# Substitutions in an antibody Fv against Ribonuclease 3

The target is the RNase III domain of Ribonuclease 3 from Xylella fastidiosa.

Target sequence: ASDYQQRIGYVFTDPSLLLQALRHRSAGTPHNERLEFLGDSVVNLLIAEALFQRWPRADEGALTRARSELVRETSLASIARTMQLGEQLILGPGELKSGGHRRDSILADAVEAVIAAIYLDAD

Starting heavy (HC) and light (LC) chains, each numbered sequentially: VH: EVQLVQSGAEVKKPGASVKVSCKASGYTSGFYSMHWVRQAPGQGLEWIGGIITESGDTIYRRKFQGRVTMTADTSTSTVYMELSSLRSEDTAVYYCARFELVSPAYWGQGTLVTVSS VL: DVQVTQSPSSLSASVGDRVTITCRSSQSVTLQFLYNFLSWYLHKPGKAPQLLIYEASKRASGVPDRFSGSGSGTDFTLTISSLQPEDFATYYCMQDYRFPVTFGQGTKVEIK

Backbone model:
Amino acid sequence: ASDYQQRIGYVFTDPSLLLQALRHRSAGTPHNERLEFLGDSVVNLLIAEALFQRWPRADEGALTRARSELVRETSLASIARTMQLGEQLILGPGELKSGGHRRDSILADAVEAVIAAIYLDAD
Amino acid sequence: EVQLVQSGAEVKKPGASVKVSCKASGYTSGFYSMHWVRQAPGQGLEWIGGIITESGDTIYRRKFQGRVTMTADTSTSTVYMELSSLRSEDTAVYYCARFELVSPAYWGQGTLVTVSS
Amino acid sequence: DVQVTQSPSSLSASVGDRVTITCRSSQSVTLQFLYNFLSWYLHKPGKAPQLLIYEASKRASGVPDRFSGSGSGTDFTLTISSLQPEDFATYYCMQDYRFPVTFGQGTKVEIK
Repeated sequence: ASDYQQRIGYVFTDPSLLLQALRHRSAGTPHNERLEFLGDSVVNLLIAEALFQRWPRADEGALTRARSELVRETSLASIARTMQLGEQLILGPGELKSGGHRRDSILADAVEAVIAAIYLDAD
Repeated sequence: EVQLVQSGAEVKKPGASVKVSCKASGYTSGFYSMHWVRQAPGQGLEWIGGIITESGDTIYRRKFQGRVTMTADTSTSTVYMELSSLRSEDTAVYYCARFELVSPAYWGQGTLVTVSS
Repeated sequence: DVQVTQSPSSLSASVGDRVTITCRSSQSVTLQFLYNFLSWYLHKPGKAPQLLIYEASKRASGVPDRFSGSGSGTDFTLTISSLQPEDFATYYCMQDYRFPVTFGQGTKVEIK
């Protein structure tokens, strides 16, 4: 847990937020789906702000297309793999057996959930 | 696969302008921007500016503001960089490069521009 | 502007050596843990720069596994685990978190 917090560059005041972010619904409650919901907005905000600052004269359409590429499932799953997030996921036995720790959708959702957990903890 | 092919070498006199082209081929889906980077003899790499090809929106390094113009022709998949009021210090190899925010970059072969009297 | 500084400026090494090059930015080029806007390039005279590493640690297509990158925030490292004859070149780190895009001053790797 503390080793992984160093890897993501944030140390939680409330570690239960990180545990929730890492729990897939197959492993019971509290699972990460509400954090994923919040995290989708936070990720979009962070990326939008970065793009806004990089291209001060770009039109909204170009910025929107760029944001969509950066936040799409394959991009977030790639980030998750670089962070070895799959090894940290809390999955039910069936989901783990079917390779859930390597599935793009599960990995991408967990990235969003972790971002939301950080956002809530740092409030 | 994306390939970037640039126009040929140019010899110019001080005070003139040069316009270098960069034609892209291959699959080009999603957001991308085209950038120009140069290397003068004995120097490192220097970014000049970039353009969002679909919208024509540009950003230039301040040192080149007022001397550089970048344009795109989407019908021919070609980007142009024009540098005016040339000086001997502008002698360099000029590269176009396609940068995608989280994707690998693709580079043109380079265009030597020589400015001499 | 984000300044990017490489160390060392040059080094001499033999085939088979482990080579480490560092890159430090004047401010963070990491968007949380999501994206590291730091790349490494190899450049030889007469050739276009060759992308080696993007997002601090991801090898570009076709790049041998002896090349690896690491780091986040302001401190980044390129490692060549066993130097080969074709690796004698100048190496640049580059940030594109904020415009202007900036390159390190370069590290020339020369044969000993």

Every structure and binding outcome here comes from computation rather than experiment.

Mutant 1. HC Leu101→Ile and LC Arg98→Lys replace a leucine resting on target Leu70 and an arginine hydrogen-bonded to target Gln53. The pair is predicted to be neutral for binding, so the starting design remains the reference. Ile101 keeps Leu70 and adds target Arg54, while Lys98 only grazes Gln53. A small gain may offset a small loss.

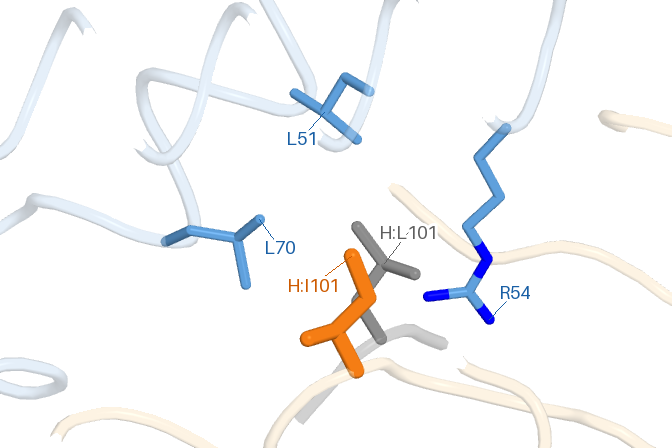
HC Leu101→Ile, with the old side chain gray, the new one orange, and target Leu51, Arg54 and Leu70 blue. Here and below, any dashes link polar atoms that lie close in one sampled model; some don't hold up in repeat predictions, and the text doesn't count them.

Mutant 2. HC Glu54→Asp shortens a CDR-H2 side chain that forms a salt bridge with target Arg65. Predicted affinity is maintained, and the reference stays. Aspartate makes the same bridge, suggesting that either acid can reach. Elsewhere, HC Tyr32 gains contacts with target Leu51, Arg54 and Trp55, while HC Phe31 leaves target Ala66.

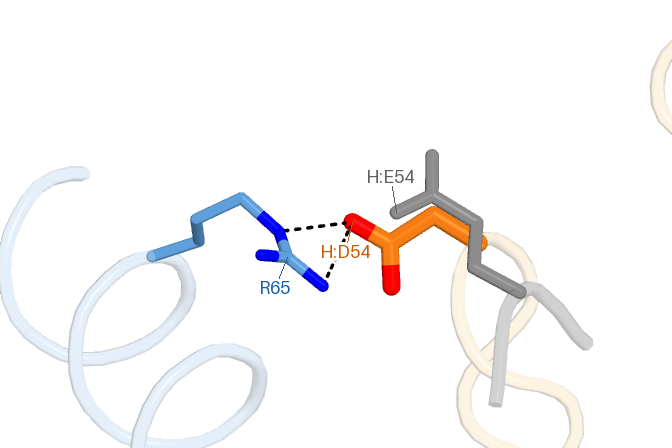
HC Glu54→Asp beside target Arg65.

Mutant 3. HC Leu101→Met comes with LC Phe33→Asn. The leucine touches target Leu70, and the phenylalanine sits among target Ile8, Met83, Val111, Val114, Ile115 and Ile118. For this variant, binding is expected to deteriorate sharply. No reliable pose emerges, so the new contacts are unknown. A small, polar asparagine plausibly suits that hydrophobic pocket poorly, though the methionine may also contribute.

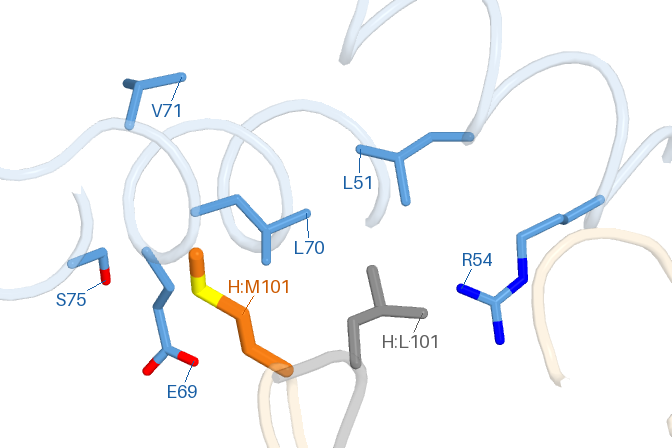
HC Leu101→Met laid onto the reference pose, near target Leu51, Arg54, Glu69 and Leu70.

Mutant 4. HC Glu54→Arg and HC Asp57→Tyr replace two CDR-H2 acids. Glu54 pairs with target Arg65, while Asp57 touches target Ala58 and hydrogen-bonds to the backbone of target Asp59, close to its like charge. Together they are predicted to be strongly unfavorable for binding. The complex cannot be modelled with confidence. Repulsion between the new arginine and Arg65 is a reasonable guess, but the bulky tyrosine could matter too.

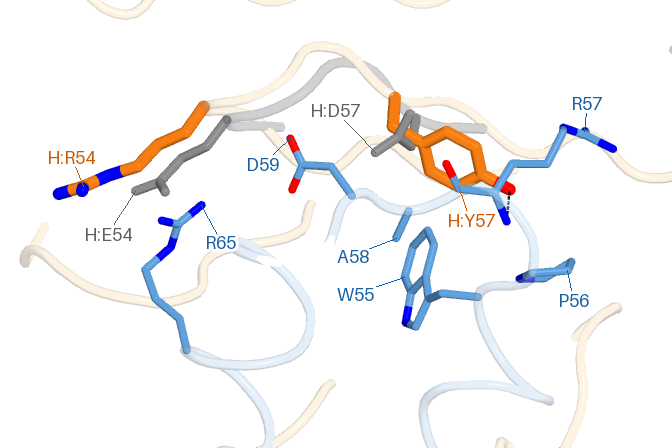
HC Glu54→Arg and HC Asp57→Tyr with target Trp55 through Asp59 and Arg65.

Mutant 5. HC Glu54→Asp returns at the bridge to target Arg65, now with LC Lys58→Ser, at a CDR-L2 position that skims target Thr82. Predicted affinity improves, and this mutant becomes the reference. The bridge persists, Ser58 still hardly meets Thr82, and LC Phe33 picks up target Gly9 and Tyr10. Comparison with mutant 2 points to the serine, alone or in combination, although its own contacts do not explain the gain.

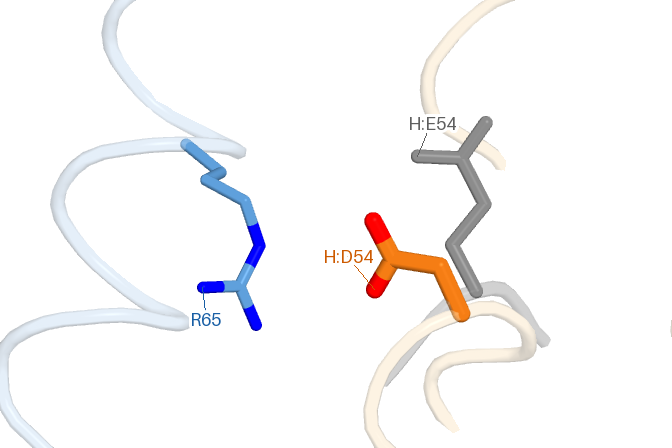
HC Glu54→Asp near target Arg65, with the earlier binder laid onto the new pose.

Mutant 6. LC Phe33→Tyr and LC Phe37→Trp alter CDR-L1. In the current reference, Phe33 lies against target Gly9, Tyr10 and Ile118, and Phe37 brushes target Arg54. Binding is expected to deteriorate, and the pair is dropped. Tyr33 keeps Tyr10 and Ile118 but loses Gly9, while Trp37 just reaches target Ala50. A hydroxyl may be costly in nonpolar surroundings, but this mutant cannot separate the two substitutions.

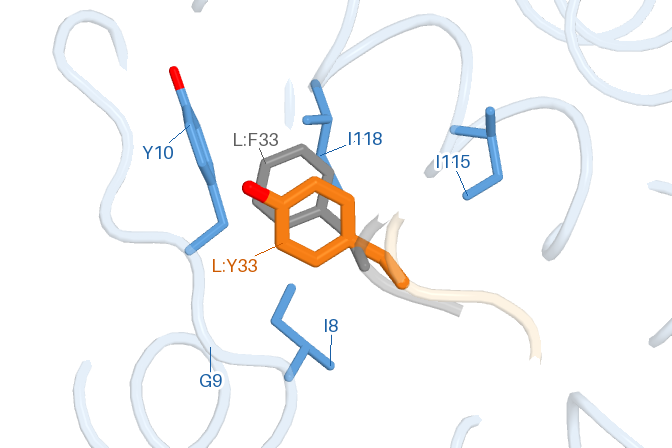
LC Phe33→Tyr among target Ile8, Gly9, Tyr10, Ile115 and Ile118.

Mutant 7. HC Ile52→Trp and HC Asp57→Asn change an isoleucine lying on target Trp55 and an aspartate touching target Ala58 near Asp59. The combination is computed to be unfavorable for binding. Trp52 still meets Trp55, and Asn57 contacts target Arg57 and hydrogen-bonds to its backbone. However, the pose shifts, and HC His35 and Ile59 lose Trp55 as HC Phe31 gains it. The large indole may displace its neighbors, outweighing any relief of charge repulsion.

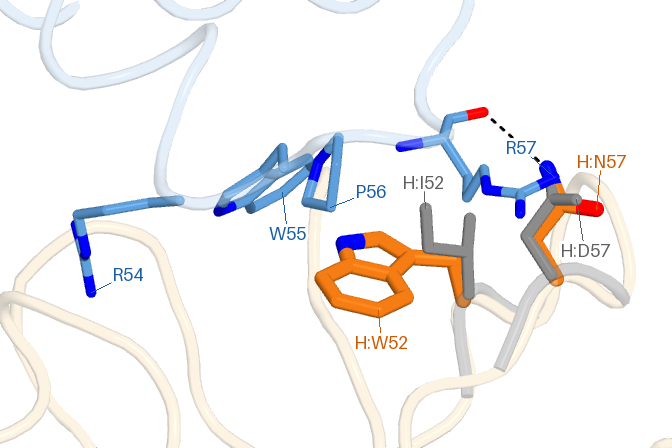
HC Ile52→Trp and HC Asp57→Asn near target Arg54 through Arg57, with the earlier binder laid onto the new pose.

Mutant 8. LC Arg98→Lys, now alone, replaces a CDR-L3 residue that both leans on and hydrogen-bonds to target Gln53. Modelled affinity worsens. Lysine keeps the charge but scarcely reaches Gln53, so arginine's longer, broader side chain probably matters. The neutral result in mutant 1 may reflect compensation by HC Ile101 or the different background.

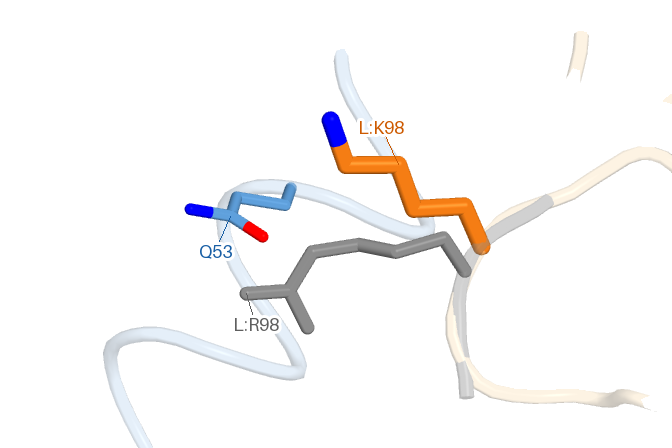
LC Arg98→Lys beside target Gln53.

Mutant 9. LC Phe37→Trp, by itself, enlarges a ring in marginal contact with target Arg54. Binding is expected to improve greatly, and this mutant becomes the reference. Trp37 only brushes target Arg54 and Leu70, so its direct contacts explain little. Elsewhere, HC Phe31 gains target Ala62 and a backbone hydrogen bond to target Glu69, while HC Leu101 trades target Ile47 and Arg54 for Ala66. The larger ring may help seat the neighboring loops. This also casts suspicion on the tyrosine in mutant 6.

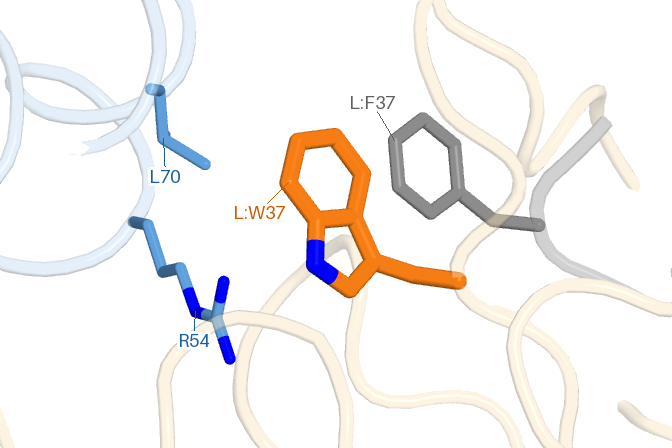
LC Phe37→Trp with target Arg54 and Leu70.

Mutant 10. LC Asp96→Glu lengthens a CDR-L3 residue that holds target Arg54 through both a salt bridge and a backbone hydrogen bond. The substitution is predicted to be highly unfavorable for binding. Glu96 keeps only the bridge, and the contacts that HC Phe31 and Leu101 gained in mutant 9 disappear. The extra methylene probably upsets a closely fitted arrangement that charge alone cannot preserve.

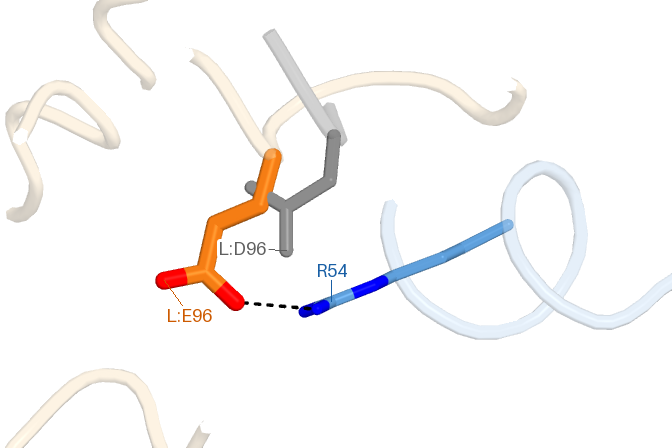
LC Asp96→Glu beside target Arg54.

Mutant 11. HC Asp54→Glu restores the original residue at the salt bridge with target Arg65. Computed affinity is essentially unchanged, and the reference keeps aspartate. The bridge survives, and HC Asp57 no longer sits close to target Asp59. As in mutant 2, this position appears tolerant of side-chain length, unlike LC position 96.

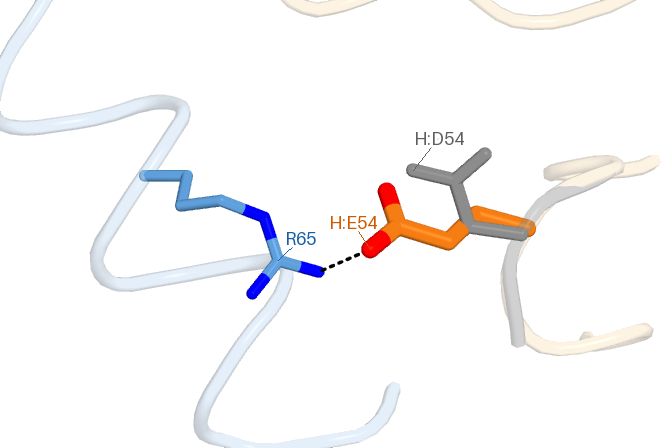
HC Asp54→Glu beside target Arg65.

Mutant 12. HC Phe31→Pro changes a CDR-H1 residue that covers target Ala62 and Ala66 and hydrogen-bonds through its backbone to target Glu69. For this variant, binding is expected to weaken. Pro31 touches target Arg65 instead, and HC Leu101 also loses Glu69. Proline has neither a backbone NH to donate nor a broad aromatic face, which likely accounts for the loss.

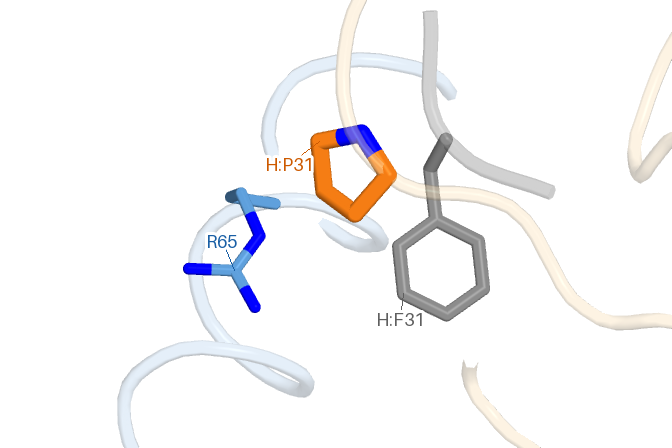
HC Phe31→Pro near target Arg65, with the earlier binder laid onto the new pose.

Mutant 13. LC Phe33→Tyr is paired with LC Arg98→Thr. Phe33 now nestles among target Ile8, Ile79, Met83, Val111, Val114, Ile115 and Ile118, and Arg98 engages target Gln53. The pair is predicted to be very unfavorable for binding. Tyr33 retains Ile115 and Ile118 and meets target Tyr10 but loses the rest of the pocket, while Thr98 makes no lasting contact. Both losses probably contribute.

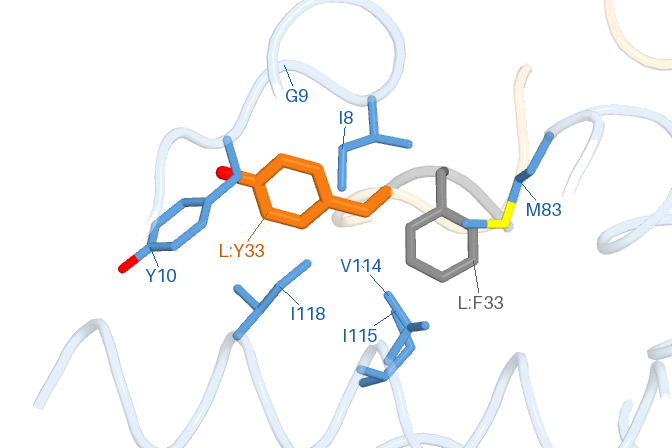
LC Phe33→Tyr with target Ile8, Tyr10, Met83, Val114, Ile115 and Ile118.

Mutant 14. LC Leu34→Phe enlarges a CDR-L1 side chain set against target Ile79 and Ile115. Predicted affinity declines. Phe34 keeps both partners and adds target Val43, Leu46 and Ile47, but LC Leu31, Gln32 and Phe33 lose target Leu46, Ile115 and Ile8, respectively, and find other contacts. The ring seems to gain its packing at the expense of the loop's overall fit.

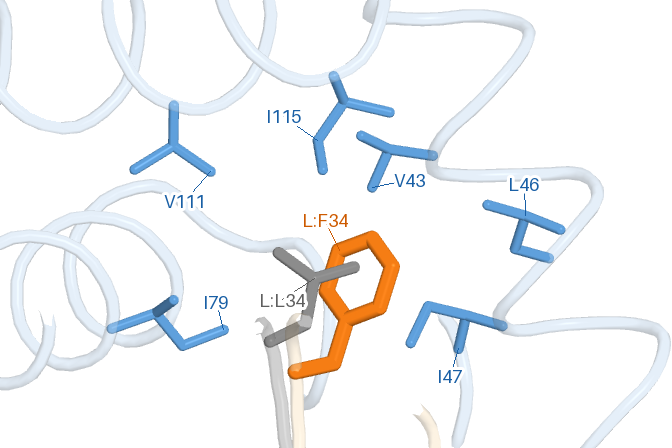
LC Leu34→Phe among target Val43, Leu46, Ile47, Ile79, Val111 and Ile115.

Mutant 15. HC Leu101→Ile accompanies LC Phe33→Tyr. The CDR-H3 leucine spans target Ala66, Glu69 and Leu70, and the phenylalanine fills the pocket around target Met83 and Val114. Binding is expected to deteriorate severely. Ile101 retains only Leu70, and Tyr33 again touches just target Tyr10, Ile115 and Ile118. Every mutant carrying this tyrosine fares worse, consistent with a pocket that resists a hydroxyl, although the substitution is never tested alone.

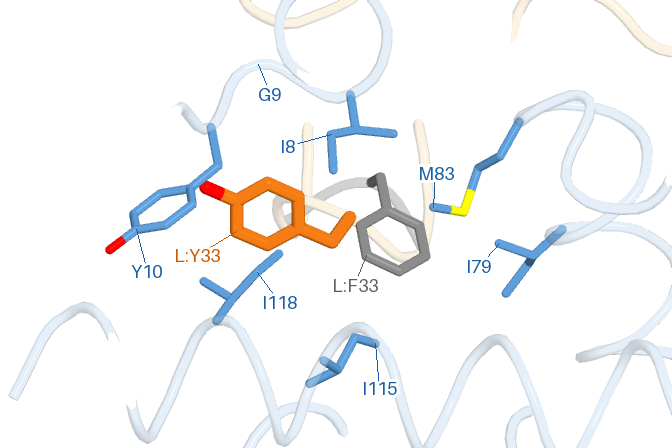
LC Phe33→Tyr with target Ile8, Tyr10, Ile79, Met83, Ile115 and Ile118.

The best design overall is mutant 9, which carries HC Glu54→Asp, LC Lys58→Ser and LC Phe37→Trp. Its predicted binding is far better than the starting design's, and its interface is modelled with confidence.

Final sequences: VH: EVQLVQSGAEVKKPGASVKVSCKASGYTSGFYSMHWVRQAPGQGLEWIGGIITDSGDTIYRRKFQGRVTMTADTSTSTVYMELSSLRSEDTAVYYCARFELVSPAYWGQGTLVTVSS VL: DVQVTQSPSSLSASVGDRVTITCRSSQSVTLQFLYNWLSWYLHKPGKAPQLLIYEASSRASGVPDRFSGSGSGTDFTLTISSLQPEDFATYYCMQDYRFPVTFGQGTKVEIK

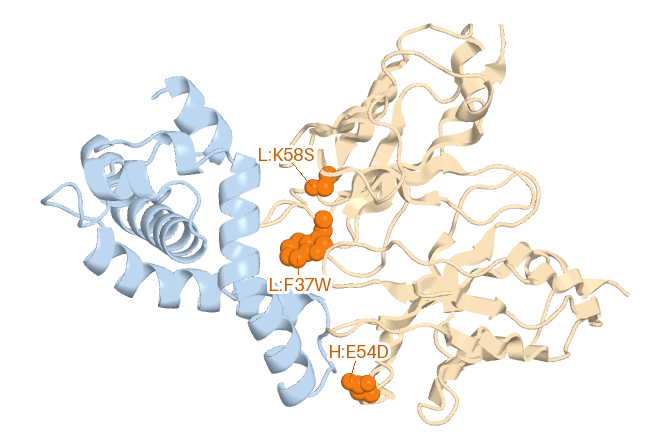
The final complex, with the target pale blue, the binder pale orange, and side chains that differ from the start as orange spheres.

Against this target, the predictions favor a hydrophobic CDR-L1, with LC Phe33 in the pocket around target Met83, Val114 and Ile118, and LC Leu31, Leu34 and Tyr35 on the adjoining helical surface. Tryptophan at LC 37 gives the clearest gain, apparently indirectly, and serine at LC 58 seems helpful. HC Phe31 and Leu101 cover the target helix from Ala62 to Leu70, while HC Ser33, Ile52 and Ile59 and LC Phe99 surround target Trp55.

Among polar contacts, they favor aspartate at LC 96 for target Arg54, arginine at LC 98 for target Gln53, and either acid at HC 54 for target Arg65. They disfavor proline at HC 31, phenylalanine at LC 34, and even the charge-preserving glutamate at LC 96 or lysine at LC 98. On the weaker evidence of paired substitutions, they also argue against polar groups at LC 33 and against adding bulk to CDR-H2 while removing its acids.